Fitting a nanobody to the RGS domain of rat RGS9

A surface that mixes exposed aromatic rings with acidic and basic side chains poses an awkward problem: a binder has to cover the greasy parts while accommodating the charges beside them. Here the surface belonged to the RGS domain of rat Regulator of G-protein signaling 9, and the binder was a nanobody. Every structure and binding effect described here was computed rather than measured.

The target sequence: RWAFNFSELIRDPKGRQSFQYFLKKEFSGENLGFWEACEDLKYGDQSKVKEKAEEIYKLFLAPGARRWINIDGKTMDITVKGLRHPHRYVLDAAQTHIYMLMKKDSYARYLKSPIYKEMLAK

The starting nanobody: QLQLQESGPGLVKPSETLSLTCTVSGGSSSGGYIREGWIRQPPGKGLEWIGHIYNGEITNYNPSLENRVTISVDTSKNQFSLKLSSVTAADTAVYYCARREVYSDSGRSRFVRGQGTLVTVSS

Predicted complex (target, then binder):
């Protein structure tokens, strides 16, 4: 099931946890961490959208960010401009970029990993 | 091409500091973002992320170890290191150094891990 659809892996809480465990071993946990933070911005407490958006920027996107994510310059420009007036979907372009990066790169290696194979071999 | 080699003592006494060095050869420093760090595998258990350092400056450590771990870089020697203080028998493991290079213009990455070195904590 998870081998056919990255979306199903990342939307399942157990799948997401297993994938995060894998990503940490490749020093790339920031990608899923950013994706999760964007979900919280979209579907979490609306009264905190500005505060959360600023925290996500500082943690993942700003120069010198502790968990810096690599997105293309065009997507970064759109995101920085949008953050002047933050709203719950302001990070959607960046989130889509990171989703596709994980799908095209990390997902294939996860499917070959002992972590995933152990879940199959119950 | 890109190769990583762990070095350091294979035996460490309890309460002392485990110290390992990773020598990097064939790496690229231009146009990319680099994470260098350590993972370990205790006997009969899965891999455990210890921590990494981003571009030689910003450290991220496993919260369960953060009070005992230091990762640092010596760019003049193409080396990075692990120090894990106050070790016990629970710290016996195969230790791997690793490096992820992320190319800023494409987002593509390369992840390379060393062959590992066994460190035994014993009297």
């Amino acid at each position: 099931r998870w081998a056919f659809n990255f979306s199903e892996l990342i939307r399942d809480p157990k799948g997401r946890q297993s994938f995060q465990y894998f990503l940490k071993k490749e020093f790339s946990g920031e990608n899923l961490g950013f994706w999760e933070a964007c979900e919280d911005l979209k579907y979490g407490d609306q009264s905190k959208v500005k505060e959360k958006a600023e925290e996500i920027y500082k943690l993942f996107l700003a120069p010198g960010a502790r968990r810096w994510i690599n997105i293309d310059g065009k997507t970064m420009d759109i995101t920085v401009k949008g953050l002047r007036h933050p709203h719950r979907y302001v990070l959607d372009a960046a989130q889509t970029h990171i989703y596709m990066l994980m799908k095209k790169d990390s997902y294939a290696r996860y499917l070959k990993s002992p972590i995933y194979k152990e879940m199959l071999a119950k | 091409q890109l190769q990583l080699q762990e070095s350091g003592p294979g035996l460490v006494k309890p309460s002392e500091t485990l110290s390992l060095t990773c020598t990097v050869s064939g790496g690229s420093s231009s146009g990319g973002y680099i994470r260098e760090g350590w993972i370990r595998q205790p006997p009969g258990k899965g891999l455990e992320w210890i921590g990494h350092i981003y571009n030689g400056e910003i450290t991220n450590y496993n919260p369960s170890l953060e009070n005992r771990v230091t990762i640092s870089v010596d760019t003049s020697k193409n080396q990075f290191s692990l120090k894990l203080s106050s070790v016990t028998a629970a710290d016996t493991a195969v230790y791997y150094c690793a490096r992820r290079e992320v190319y800023s213009d494409s987002g593509r990455s390369r992840f390379v891990r060393g062959q590992g070195t066994l460190v035994t904590v014993s009297s």

Residues are numbered sequentially along each chain, not by an antibody scheme. At the start, target Phe27 lay among the binder's Arg35, Ile39, Trp49, His52, Ala98, Arg100 and Phe111, while CDR1 and CDR2 reached the target loop around Trp68.

The first mutant, Y33F/S104L, left predicted affinity about the same. The CDR1 ring at 33 moved from target Trp68 to Asn70, and Leu104 in CDR3 rested on target Asn70 and Ile71, where serine had made little contact. The extra packing brought no net gain, and the starting design remained the current lead.

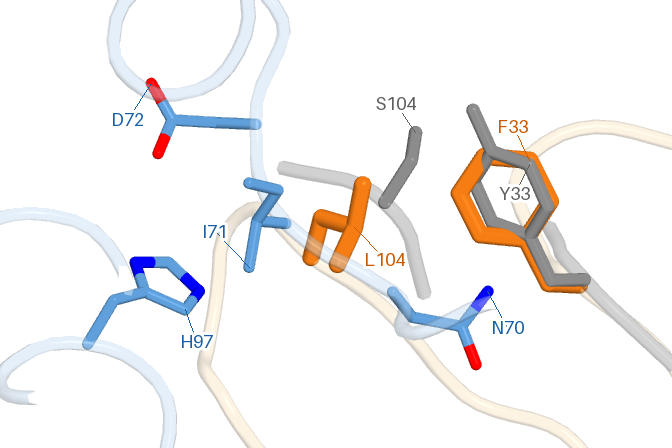
Y33F/S104L beside target Asn70, Ile71, Asp72 and His97, with old side chains gray, new ones orange and target residues blue. Dashes in these pictures mark polar contacts in a single prediction; the text goes by what most predictions agree on, which may be fewer bonds.

S109K/F111L, both in CDR3, ranked far lower. Binder Ser109 had hydrogen-bonded to target Asp105, and Phe111 had lain against target Glu26 and Phe27. The mutant could not be placed reliably, so its contacts offered no explanation.

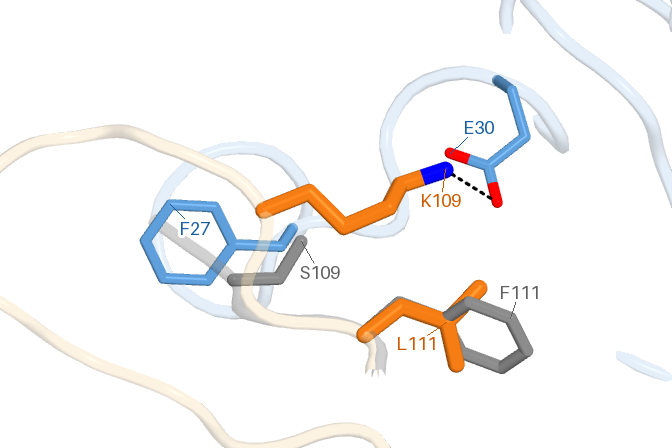
S109K/F111L with target Phe27 and Glu30, the old binder overlaid on the new pose.

With N60D/S104P/F111Y, predicted affinity rose. In CDR2, Asp60 traded a hydrogen bond to the backbone of target Arg66 for a salt bridge with that residue. Pro104 settled on target Asn70 and Ile71, perhaps also stiffening CDR3, and Tyr111, with its added hydroxyl, hydrogen-bonded to the backbone of target Lys25. Any of the three could have helped, and all were carried into the current lead.

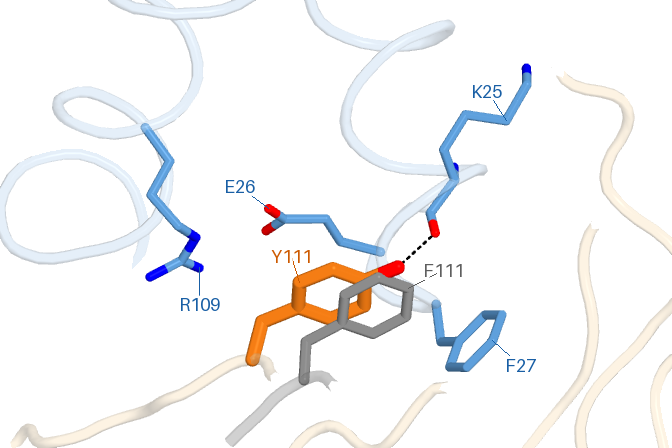
F111Y beside target Lys25, Glu26, Phe27 and Arg109.

Y33H/E36F/P104R was predicted to weaken binding. Arg104 only grazed the target loop where proline had rested, His33 shifted from target Asn70 to Trp68, and binder position 36 stayed peripheral. Binder Arg35 and Tyr54 also lost their hydrogen bonds to target Asn70, suggesting a looser hold on that loop.

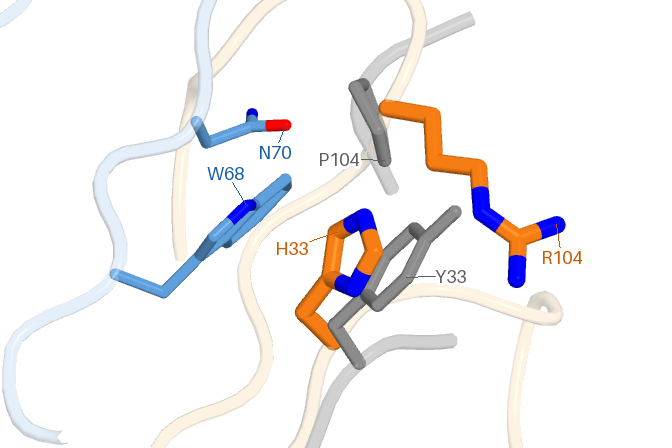
Y33H/P104R near target Trp68 and Asn70, the old binder overlaid on the new pose.

Predicted affinity fell slightly with R100T/R108F. In CDR3, Arg100 had formed salt bridges with target Glu26 and Asp105, but sat near the like charge of target Arg109. Threonine exchanged all this for a hydrogen bond to the Glu26 backbone, so lost attraction may have just outweighed relieved repulsion. Binder residue 108 hardly reached the target in either form.

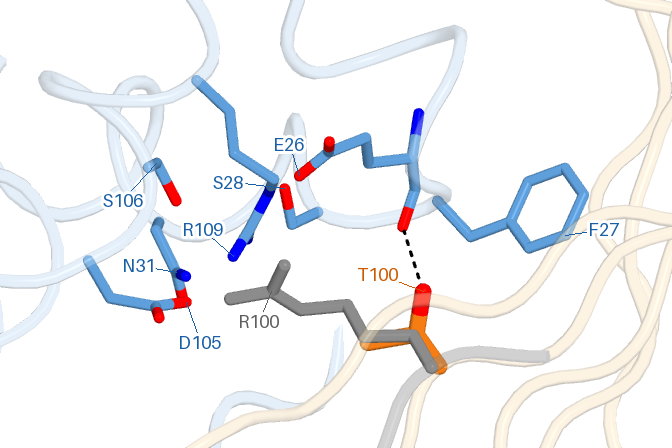
R100T among target Glu26, Phe27, Ser28, Asp105 and Arg109.

R35K/G107Y ranked slightly higher and became the current lead. In CDR1, Lys35 kept the salt bridge to target Glu30 and bonded to the Phe27 backbone, but gave up arginine's hydrogen bonds to Trp68 and Asn70. In CDR3, Tyr107 spread across the target helix bearing His97, Met100, Leu101 and Lys104, which glycine had scarcely touched. That new surface was the likelier benefit, though it was not tested alone.

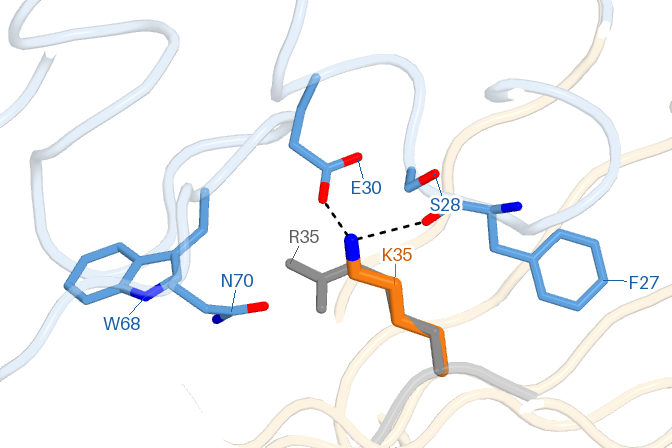
R35K beside target Phe27, Glu30, Trp68 and Asn70.

K35R/R100M was predicted to strengthen binding. The restored Arg35 recovered its hydrogen bonds to target Asn70 and the Trp68 backbone. Binder Met100 lay along target Glu26 and Phe27, sacrificing a salt bridge to target Asp105 but removing the positive charge near Arg109. A long, neutral chain plausibly suited this mixture of ring and charges. Both replacements entered the current lead.

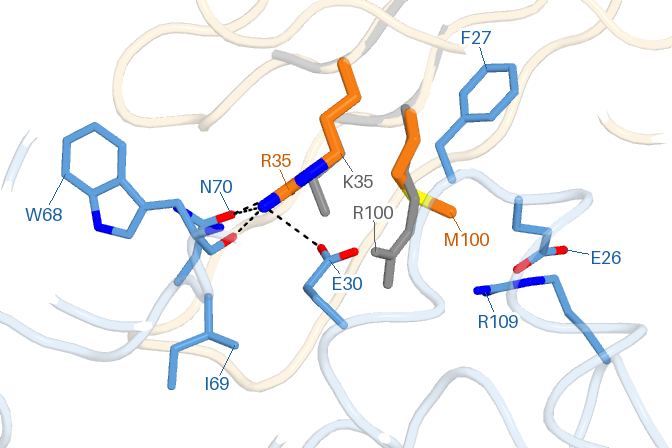
K35R/R100M with target Glu26, Phe27, Glu30, Trp68, Asn70 and Arg109.

For G37N/R108K, predicted affinity fell sharply, and no dependable pose emerged. Neither Gly37 in CDR1 nor Arg108 in CDR3 had made much contact, so the contacts did not explain the loss. Possibly there was little room for a side chain at 37, near target Phe27.

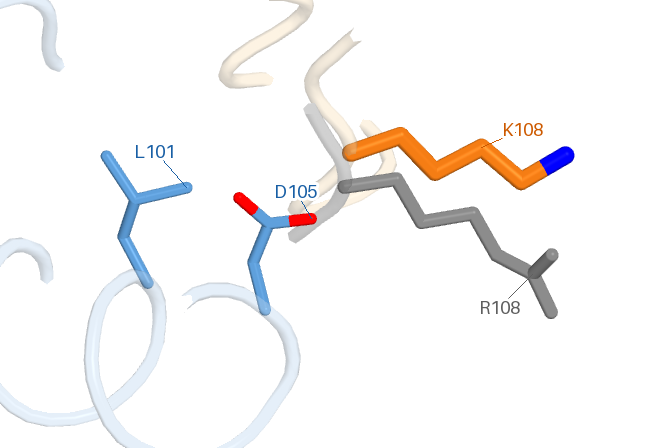
R108K near target Leu101 and Asp105.

Y33T/G37F ranked far lower. Thr33 gained a hydrogen bond to target Asn70 and Phe37 reached target Phe27, but binder Arg35 lost its contacts with target Phe27, Trp68 and Asn70. The new ring may have crowded the arginine aside. Both mutants that replaced Gly37 fared badly, although each carried a second replacement.

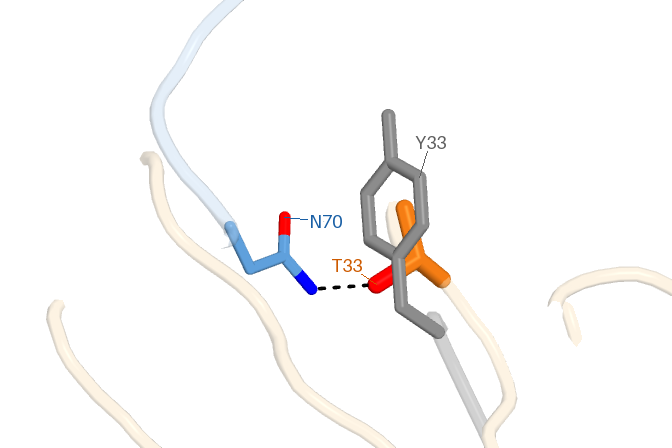
Y33T beside target Asn70.

A98S/P104H was expected to reduce affinity greatly. Ser98 in CDR3 still met target Phe27, and His104 touched target Asn70, Ile71 and Asp72 but lacked proline's backbone hydrogen bond to His97. Binder Arg35 and Tyr54 let go of target Asn70. A hydroxyl buried against a ring, a rearranged CDR3, or both could have been responsible.

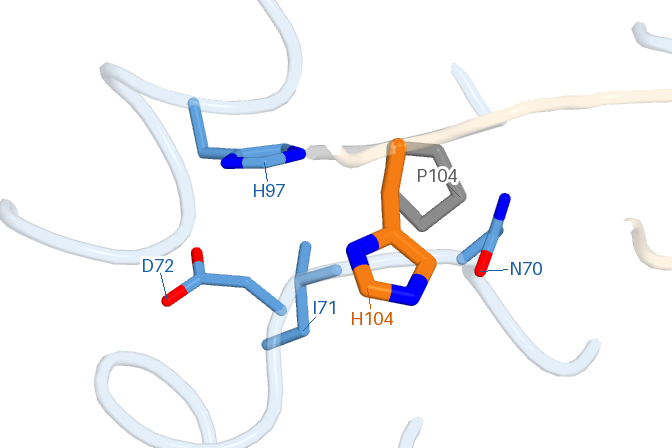
P104H beside target Asn70, Ile71, Asp72 and His97.

With M100R/P104S, predicted affinity fell. Arg100 regained salt bridges to target Glu26 and Asp105, along with its closeness to target Arg109. Ser104 bonded to the backbone of target Asn70 but lost the link to His97. The added salt bridges apparently could not make up for losing methionine and proline together.

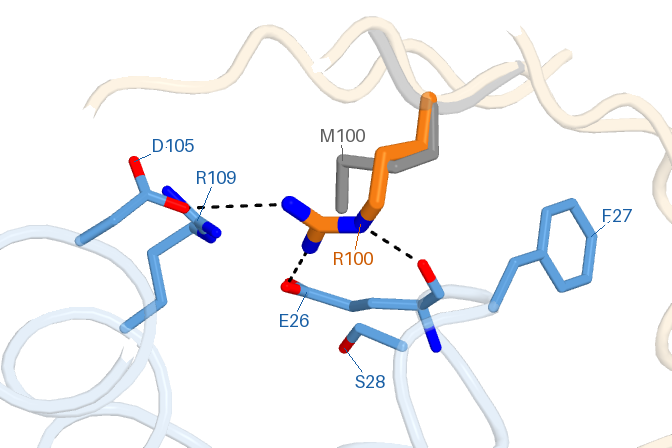
M100R among target Glu26, Phe27, Ser28, Asp105 and Arg109.

P104S/Y111L ranked lower. Serine again lost the bond to target His97, while Leu111 kept contact with target Glu26 but lost tyrosine's packing and hydrogen bond at Lys25. The recurrence of P104S cast suspicion on it, without clearing either of its partners.

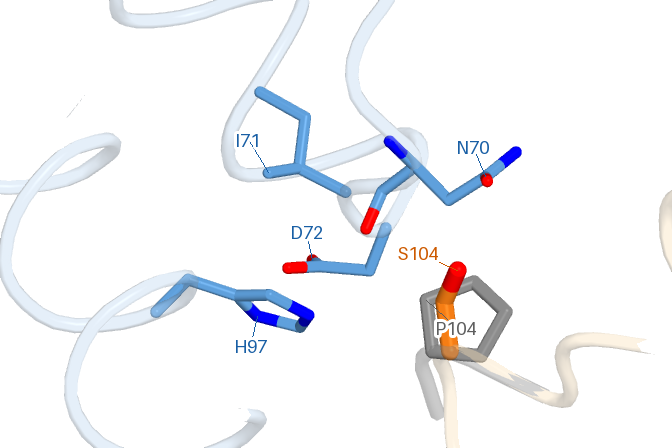
P104S beside target Asn70, Ile71, Asp72 and His97.

Y33Q/R35H made little difference to predicted affinity and was not kept. His35 lacked the salt bridge to target Glu30 but still held Phe27 and Asn70. Gln33 added hydrogen bonds to target Asn70 and the Ile71 backbone, and binder His52 picked up target Glu30, so one polar network may have substituted for another.

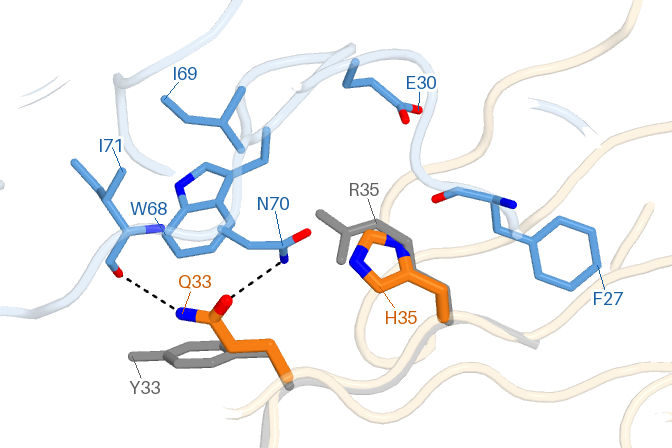
Y33Q/R35H with target Phe27, Glu30, Trp68, Asn70 and Ile71.

R35K/G56S/I58R ranked about level with the current lead, which stayed in place. Lys35 preserved contacts with target Phe27, Glu30 and Asn70. In CDR2, position 56 remained out of steady contact, and Arg58 lay on target Gly64 and Trp68 as isoleucine had, though no longer on Arg66.

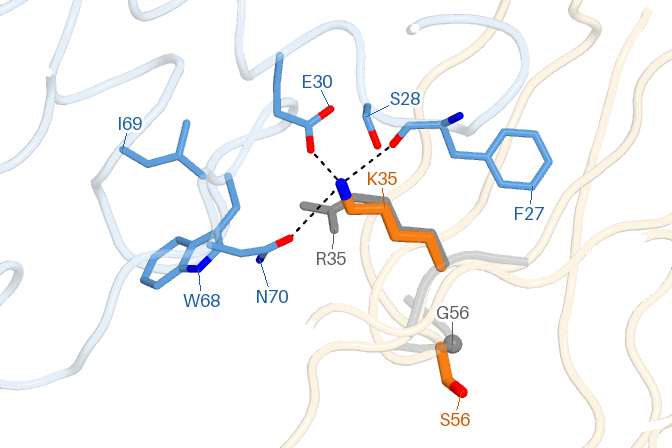
R35K/G56S with target Phe27, Glu30, Trp68 and Asn70.

E36Y/T59Q/Y111H left predicted binding essentially unchanged and was not carried forward. Binder positions 36 and 59 had little contact before or after. His111 stayed on target Glu26 but lost the hydrogen bond to Lys25, suggesting that this bond was dispensable or was offset by a new one from binder Tyr54 to target Glu30.

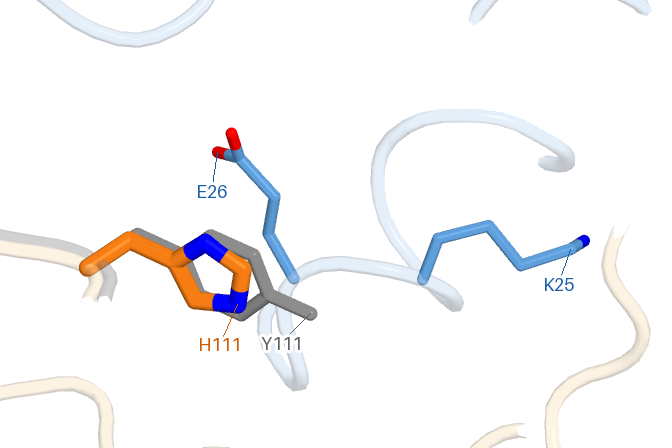
Y111H beside target Lys25 and Glu26.

R35F/I58E was predicted to weaken binding severely. Phe35 touched target Phe27 and Asn70 but could offer neither arginine's salt bridge to Glu30 nor its hydrogen bonds. Glu58 kept only target Gly64, losing Arg66 and Trp68. Polar bonding and nonpolar packing were thus lost together, and their costs could not be separated.

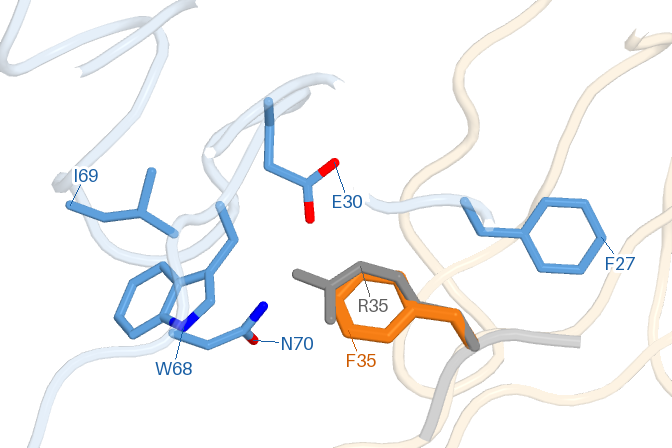
R35F beside target Phe27, Glu30, Trp68 and Asn70.

The best design overall was therefore the one produced by K35R/R100M. It differed from the start by N60D/R100M/S104P/G107Y/F111Y, ranked far higher, and had a confidently modelled interface.

Its sequence: QLQLQESGPGLVKPSETLSLTCTVSGGSSSGGYIREGWIRQPPGKGLEWIGHIYNGEITDYNPSLENRVTISVDTSKNQFSLKLSSVTAADTAVYYCARMEVYPDSYRSRYVRGQGTLVTVSS

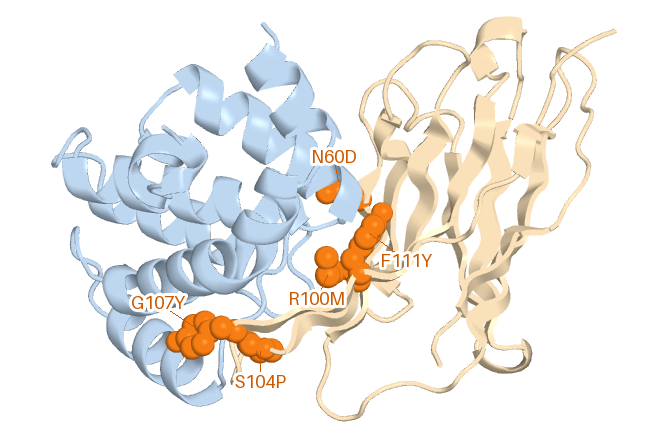
The final complex, with the target pale blue, the binder pale orange and side chains that differ from the start as orange spheres.

The predictions favored a binder that enclosed target Phe27 with Ile39, Trp49, His52 and Ala98, joined by a long, neutral methionine at 100. At binder position 35 they favored a hydrogen-bonding side chain: arginine linked target Phe27, Glu30, Trp68 and Asn70, while lysine and histidine were tolerated alongside other replacements. Binder Tyr54 and Ile58 covered target Trp68. In CDR3, the preferred combination had proline at 104 against target Asn70 and Ile71, tyrosine at 107 on the neighboring helix, and an aromatic ring at 111 beside target Glu26. The case for binder Asp60 was weaker, since its salt bridge was not among the final contacts.

The predictions argued against enlarging binder Gly37, putting phenylalanine at 35, serine at 98, lysine at 109 or leucine at 111, and giving up Pro104. Because every mutant combined replacements, these preferences remained inferences about each position.